# Designing a nanobody against a bacterial effector-binding domain

The target is a bacterial transcription activator effector binding domain-containing protein from the Terrabacteria group.

Target sequence: MEFEKYTKKSFVLLGMEGSVHGDPIIILKLWKYANLRHERIEQYIIRNEEGKIDGVWGAKSDFSYSFKPWENNHTEGIYLAGVECVEDAEPPRGWDKWIMPGYEYIKVECVEDDNLFNEMTFNEAMQYFDENSIEVIASVQEYTDLKTRKNYLLFPIKELKD

Starting nanobody, numbered sequentially along the chain: QVQLVETGGGSVQAGDSLTLSCAASERTSGVRIVGWYRQVPGKEREPVAALRRSDGSINYADSVEGRFTISRDNAKNTMYLRMSSLKPEDTAVYYCAAFRFSFSPDDYDYWGQGTQVTVSS

In silico complex, binder last:
């Protein structure tokens, strides 16, 4: 398991948000709707030099939108299936805008082993952080790099002050 | 590309148990959620159970909660759906599915061919 420090200033996401109470099926619905409707936000999406989207975010906040860690052993909170957009993006009806705080993260690649159905990245990372007195101070974010198709977890460890 | 193969379907009586298997033939990068869906003729596929790979969390549809259980055999790259206390309304074609997230509908989901489960009263 490889850990990388990653610093990202405050940024904007547009996406489809919903409350999650321990049920990944809701997350599937949010991504389905985002995929069906994304042309409605195309003008706001930040794209690389090739005109492509670098990655997509499974963003998480607590129920008060304070970006505290998810409740009930990290199973309950608000999820947004989204993409990074320009700061002044105006969400169309049915889309939500989140302003993500700036954080220093530990970025962890989700290991793709021989078993498609086995994944322990979150639990292994949290165990390592506990054993090494590393405090995760806010909700853990999901990121997928669309160029490499690699999945990451981003663990906030320090809030940035602008 | 990932290939998913379901096995274990068949005909049983109400109250019986049955275990379905889903074997994956290779990996694909970016898979976030795997799970089981079912389809009754004339209706859309509906989710039965899902597992989020990042943390291992599992969810079941209300209609099967307490009766169906996902398990995995890491050595065999196989996911299982153990179905107990089967009812005639559980009769359906069951599909294994894998999902990766993108802003492109062409590259979102992978499905097996399905296995029939028939529950007689």
């Amino acid at each position: 398991m490889e850990f990388e420090k990653y610093t990202k200033k405050s940024f904007v996401l547009l996406g489809m948000e919903g409350s999650v109470h321990g049920d990944p099926i809701i997350i599937l619905k949010l991504w389905k709707y985002a995929n069906l409707r994304h042309e409605r936000i195309e003008q706001y999406i930040i794209r690389n030099e090739e005109g492509k989207i670098d990655g997509v975010w499974g963003a998480k906040s607590d129920f008060s939108y304070s970006f505290k860690p998810w409740e009930n052993n990290h199973t309950e909170g608000i999820y947004l299936a989204g993409v990074e957009c320009v700061e002044d993006a105006e969400p169309p009806r049915g889309w939500d805008k989140w302003i993500m705080p700036g954080y220093e993260y530990i970025k962890v690649e989700c290991v793709e082993d021989d078993n498609l159905f086995n994944e322990m990245t979150f639990n292994e990372a949290m165990q390592y952080f506990d054993e090494n007195s590393i405090e995760v101070i806010a909700s853990v974010q999901e990121y997928t790099d669309l160029k490499t198709r690699k999945n990451y977890l981003l663990f906030p460890i320090k809030e940035l002050k602008d | 590309q990932v290939q998913l193969v379901e096995t274990g379907g068949g005909s049983v009586q109400a109250g019986d148990s049955l275990t379905l298997s889903c074997a994956a033939s290779e990996r694909t990068s970016g898979v976030r959620i795997v799970g089981w869906y079912r389809q009754v003729p004339g209706k859309e596929r509906e989710p039965v159970a899902a597992l989020r790979r990042s943390d291992g969390s599992i969810n079941y549809a209300d209609s099967v909660e307490g009766r169906f259980t996902i398990s995995r055999d890491n050595a065999k790259n196989t996911m299982y759906l153990r179905m107990s206390s089967l009812k005639p309304e559980d009769t359906a074609v069951y599909y294994c599915a894998a999902f990766r997230f993108s802003f492109s509908p062409d590259d979102y989901d992978y499905w097996g061919q399905g296995t029939q489960v028939t529950v007689s009263s």

All structures and binding effects here are computed, and only experiments could confirm them.

## Contacts across the CDR loops

What does S29D/S54I do to the starting nanobody? The predicted effect is neutral, so the start remains the running best. In CDR1, D29 still rests against target R149 but brings a negative charge near target E112. In CDR2, I54 trades serine's hydrogen bond to target E142 for packing, while its backbone still bonds to target F122.

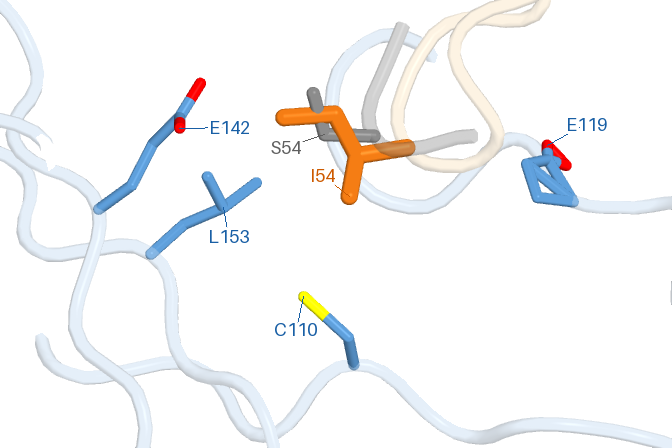
Close-up of S54I with target C110, E119, E142 and L153, showing the old side chain in gray, the new one in orange and the target in blue. The close-ups each come from a single predicted structure, whose polar contacts are dashed; the text counts only contacts that most of the models share.

How does R27M/F101S fare? This mutant is expected to be a much weaker binder and is dropped. Methionine in CDR1 gives up arginine's salt bridge to target D114 and lies against target E112 and L116. In CDR3, serine hydrogen-bonds to target W31 but no longer reaches target I27, as the phenyl ring did. Either loss could matter.

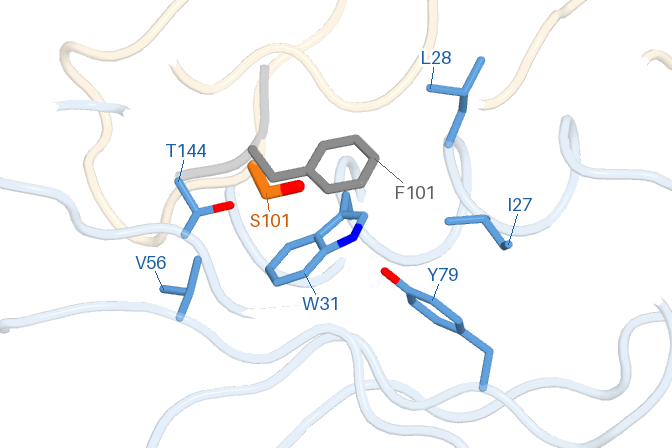
F101S beside target I27, L28 and W31.

What about S54I alone? It is predicted to be tolerated, with no gain worth keeping. This time isoleucine only grazes target F122, E142 and L153, and serine's hydrogen bonds are gone. Those bonds therefore seem dispensable.

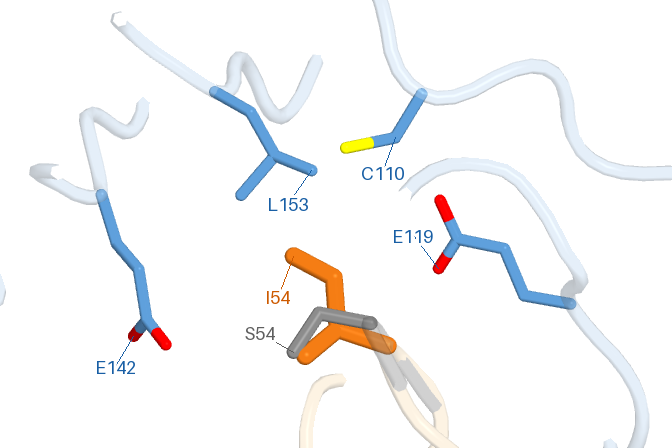
S54I among target C110, E119, E142 and L153.

What follows from F99T/F101I in CDR3? The pair is predicted to impair binding severely and is discarded. The original rings cover I27, L28 and W31 on a target helix. Smaller, branched side chains may cover this hydrophobic surface poorly, but the mutant's placement is too uncertain to describe its contacts or blame either swap.

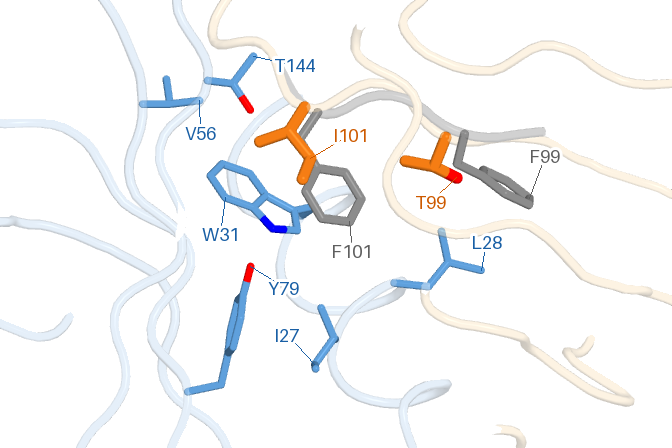
F99T and F101I near target I27, L28 and W31.

## CDR3 and CDR2 against helix and loop

How does the CDR3 swap F103L compare? It is predicted to improve binding and becomes the running best. Leucine keeps phenylalanine's packing against target A34, H38, V56 and V83, but leaves target W31, G82 and W95. Its backbone hydrogen bond moves from target H38 to N35, and CDR2 gains backbone bonds to target T121 and N123. The smaller side chain may let the nanobody settle more comfortably.

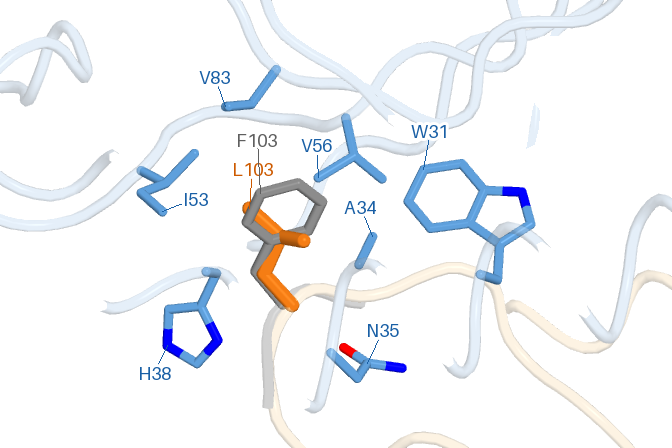
F103L with target A34, N35, H38, V56 and V83.

What happens with R53H in CDR2? The predicted effect is negative, so arginine stays. R53 hydrogen-bonds to the backbone of target N115, L116 and N118. Histidine keeps the bond to L116 and leans on target E119, but the other bonds disappear. It probably lacks the reach and hydrogen-bond donors to span this loop.

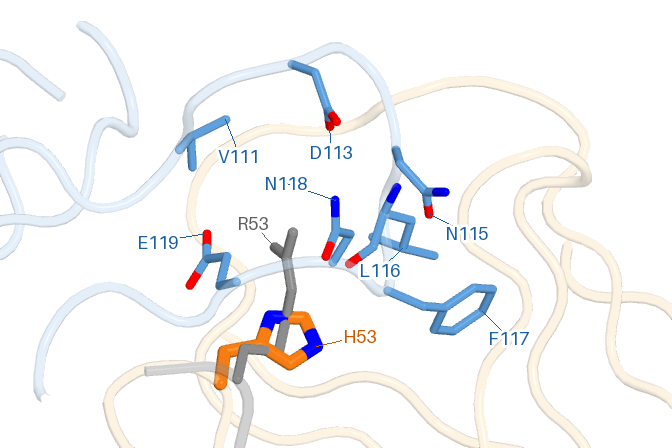
R53H alongside target N115, L116, N118 and E119.

Does F101Y change the picture? Predicted binding is about the same, and the swap is not adopted here. Tyrosine preserves the ring's packing on target I27 and W31 and adds a hydrogen bond to target E142. That bond may only repay the cost of taking polar groups out of water.

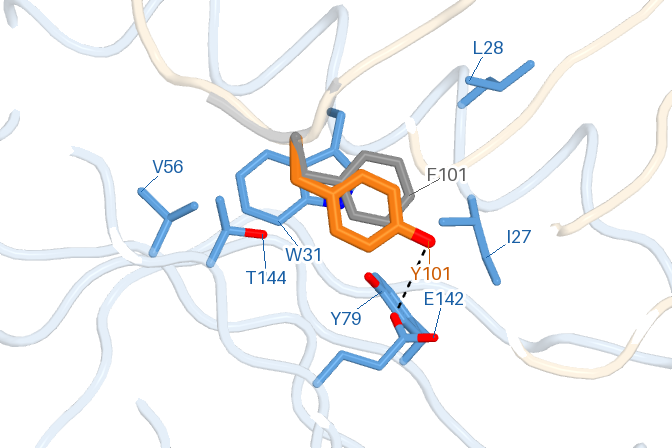
F101Y with target I27, W31 and E142.

And F101P at the same position? It is predicted to be damaging, so phenylalanine remains. Proline touches target W31 and T144 but loses target I27. The missing aromatic surface is a plausible cause, though proline also constrains the loop's backbone.

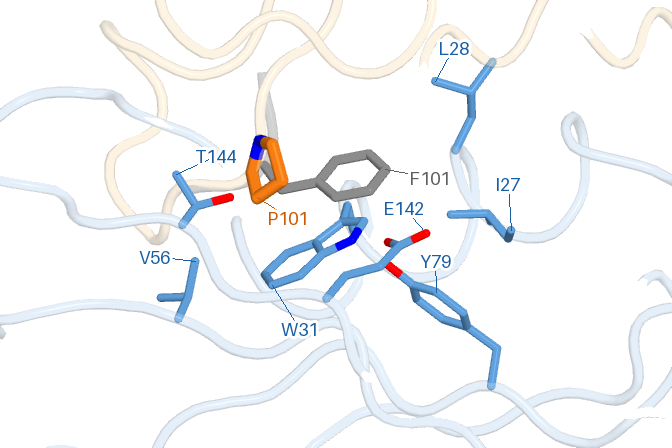
F101P near target I27, W31 and T144.

## The flanks of the interface

What comes of adding N59F/Y108F? The mutant is expected to be a stronger binder and takes over as the running best, retaining F103L. In CDR2, F59 extends asparagine's contact with target D23 and P24 to I25. In CDR3, F108 loses tyrosine's hydrogen bond to the backbone of target L28 and packs against target W31 and K32. More nonpolar contact along the helix could explain the gain, but neither swap is tested alone.

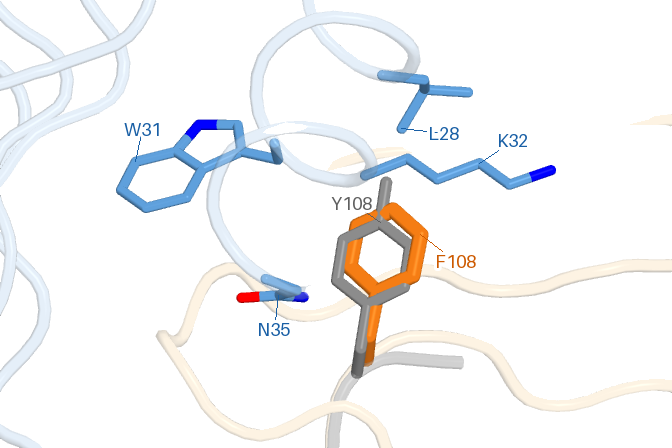
Y108F beside target L28, W31, K32 and N35.

How does V31I in CDR1 perform? It is predicted to be tolerated, leaving the running best unchanged. Isoleucine sits against target L116 just as valine does, while a backbone hydrogen bond to target N151 is lost. The extra carbon finds no new partner.

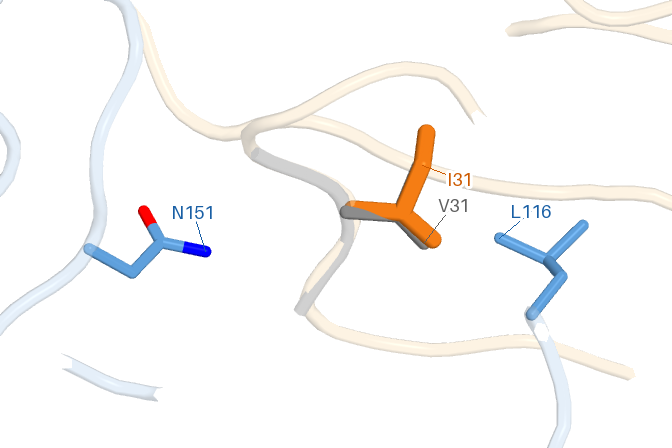
V31I with target L116 and N151.

What is the effect of T28L, also in CDR1? Predicted binding hardly moves, and threonine is kept. T28 hydrogen-bonds to the backbone of target D113 and packs against target L116, whereas leucine merely brushes target E112 and L116. Contacts elsewhere are both gained and lost, and may cancel out.

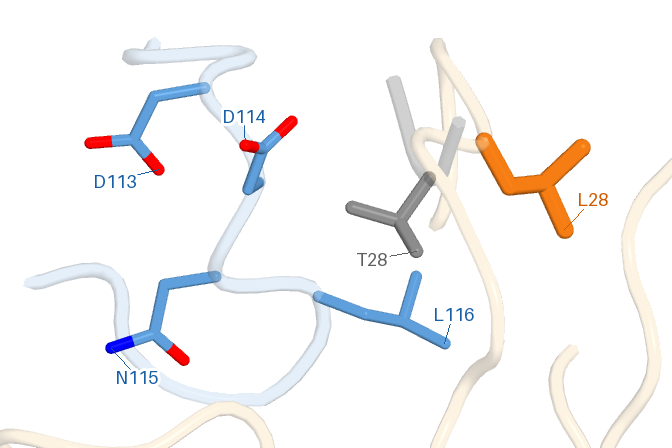
T28L next to target D113, D114, N115 and L116.

## The helix face around P24 to W31

Where does R52F/F101Y lead? The pair is predicted to be advantageous and is carried forward as the running best. In CDR2, R52 sat near the similarly charged target K60. Phenylalanine removes that charge and packs on target P24 and I25. Y101 again lies on target I27 and W31 and bonds to target E142. Since F101Y was neutral earlier, R52F is the likelier contributor, although it is never tested alone.

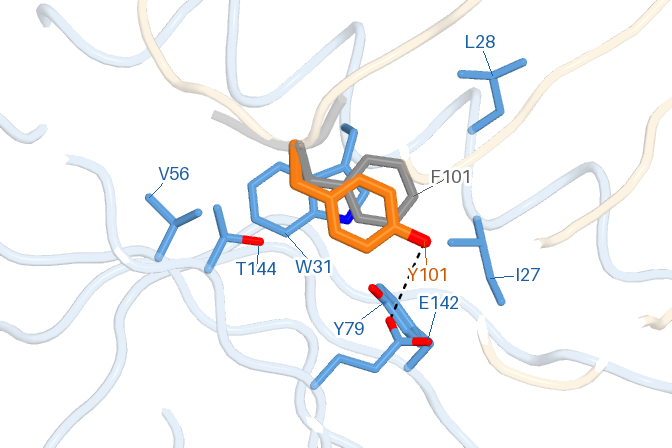
F101Y among target I27, L28, W31 and E142.

How does F59N/R100F turn out? Its predicted effect is strongly negative, and it is set aside. The restored N59 hydrogen-bonds to target D23 and still touches target P24 and I25. In CDR3, F100 removes a positive charge near target R149 but makes little contact there. The contacts do not explain so large a drop, and the two swaps cannot be separated.

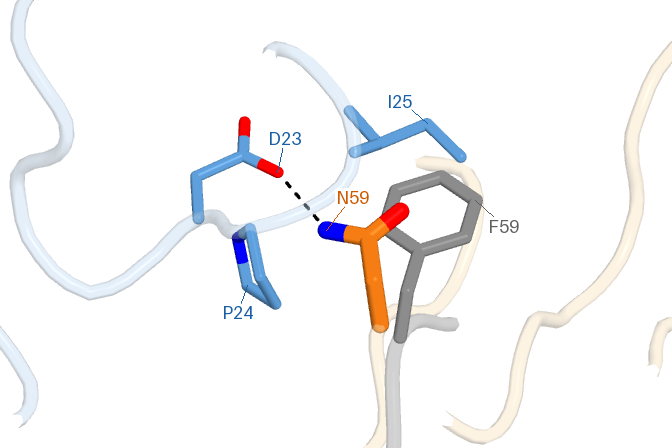
F59N with target D23, P24 and I25.

What does F99Y do in CDR3? The mutant is expected to bind about as well as the running best, which stands. Both rings rest on target L28, and the added hydroxyl finds no hydrogen-bond partner on the target.

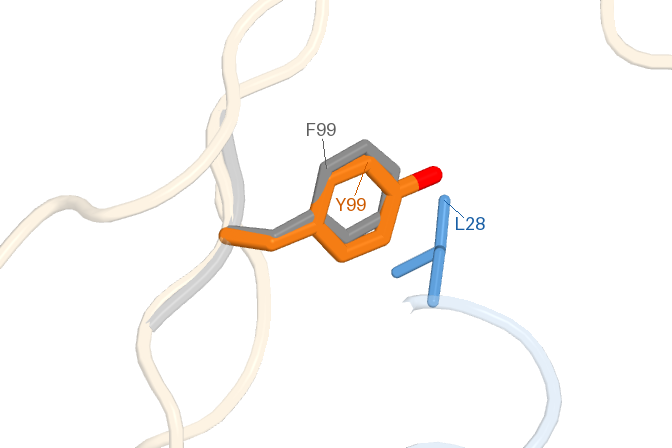
F99Y against target L28.

What does Y101N bring? It is predicted to impair binding and is not kept. Asparagine touches and hydrogen-bonds to target W31, but loses tyrosine's contacts with target I27 and E142. Nanobody R32 also loses bonds to target Y143 and T144. As with serine and proline, a small side chain seems unable to replace the ring spanning target I27 and W31.

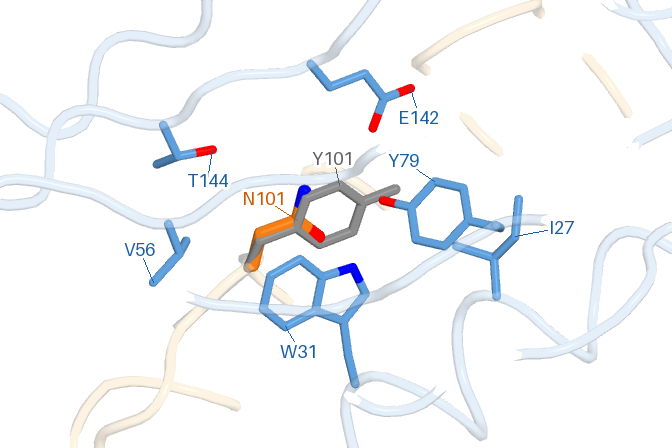
Y101N with target I27, W31, E142 and T144.

## The interface as a whole

The best design overall carries R52F/N59F/F101Y/F103L/Y108F. It is predicted to bind far better than the start, with a confidently modelled interface.

Final sequence: QVQLVETGGGSVQAGDSLTLSCAASERTSGVRIVGWYRQVPGKEREPVAALFRSDGSIFYADSVEGRFTISRDNAKNTMYLRMSSLKPEDTAVYYCAAFRYSLSPDDFDYWGQGTQVTVSS

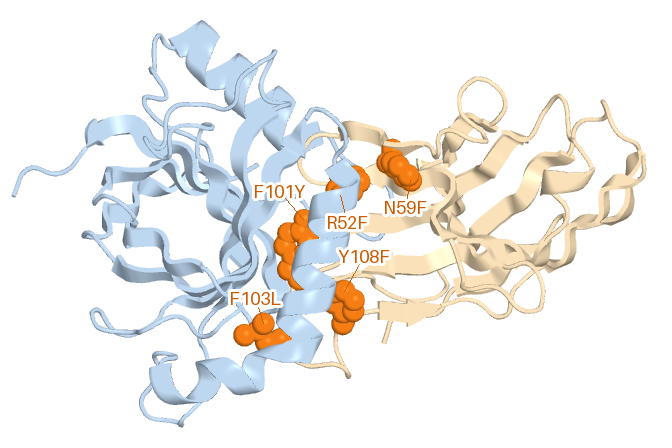
The whole final complex, with the target in pale blue, the nanobody in pale orange and the side chains that differ from the start as orange spheres.

The predictions favor aromatic cover along the target's helical face. Nanobody F52 and F59 share the patch at target D23, P24 and I25, and F108 lies on target W31 and K32, though these residues arrived in paired swaps. Phenylalanine or tyrosine serves at nanobody position 99, over target L28, and at 101, over target I27 and W31. At nanobody position 103, leucine is favored over phenylalanine among target A34, H38, V56 and V83.

Polar contacts complete the modelled interface. Arginine is favored over histidine at nanobody position 53, where it bonds to the backbone of the target loop from N115 to N118. Nanobody R32 bonds to target Y143, T144 and N151, and nanobody D107 pairs with target R149, although neither is varied. Nanobody positions 28, 29, 31 and 54 accept the swaps tried without predicted benefit.

The predictions argue against losing the ring at nanobody position 101 or shortening R53, and against the combinations R27M/F101S, F99T/F101I and F59N/R100F. They also suggest that an added hydrogen bond does not make up for lost aromatic packing on this helix.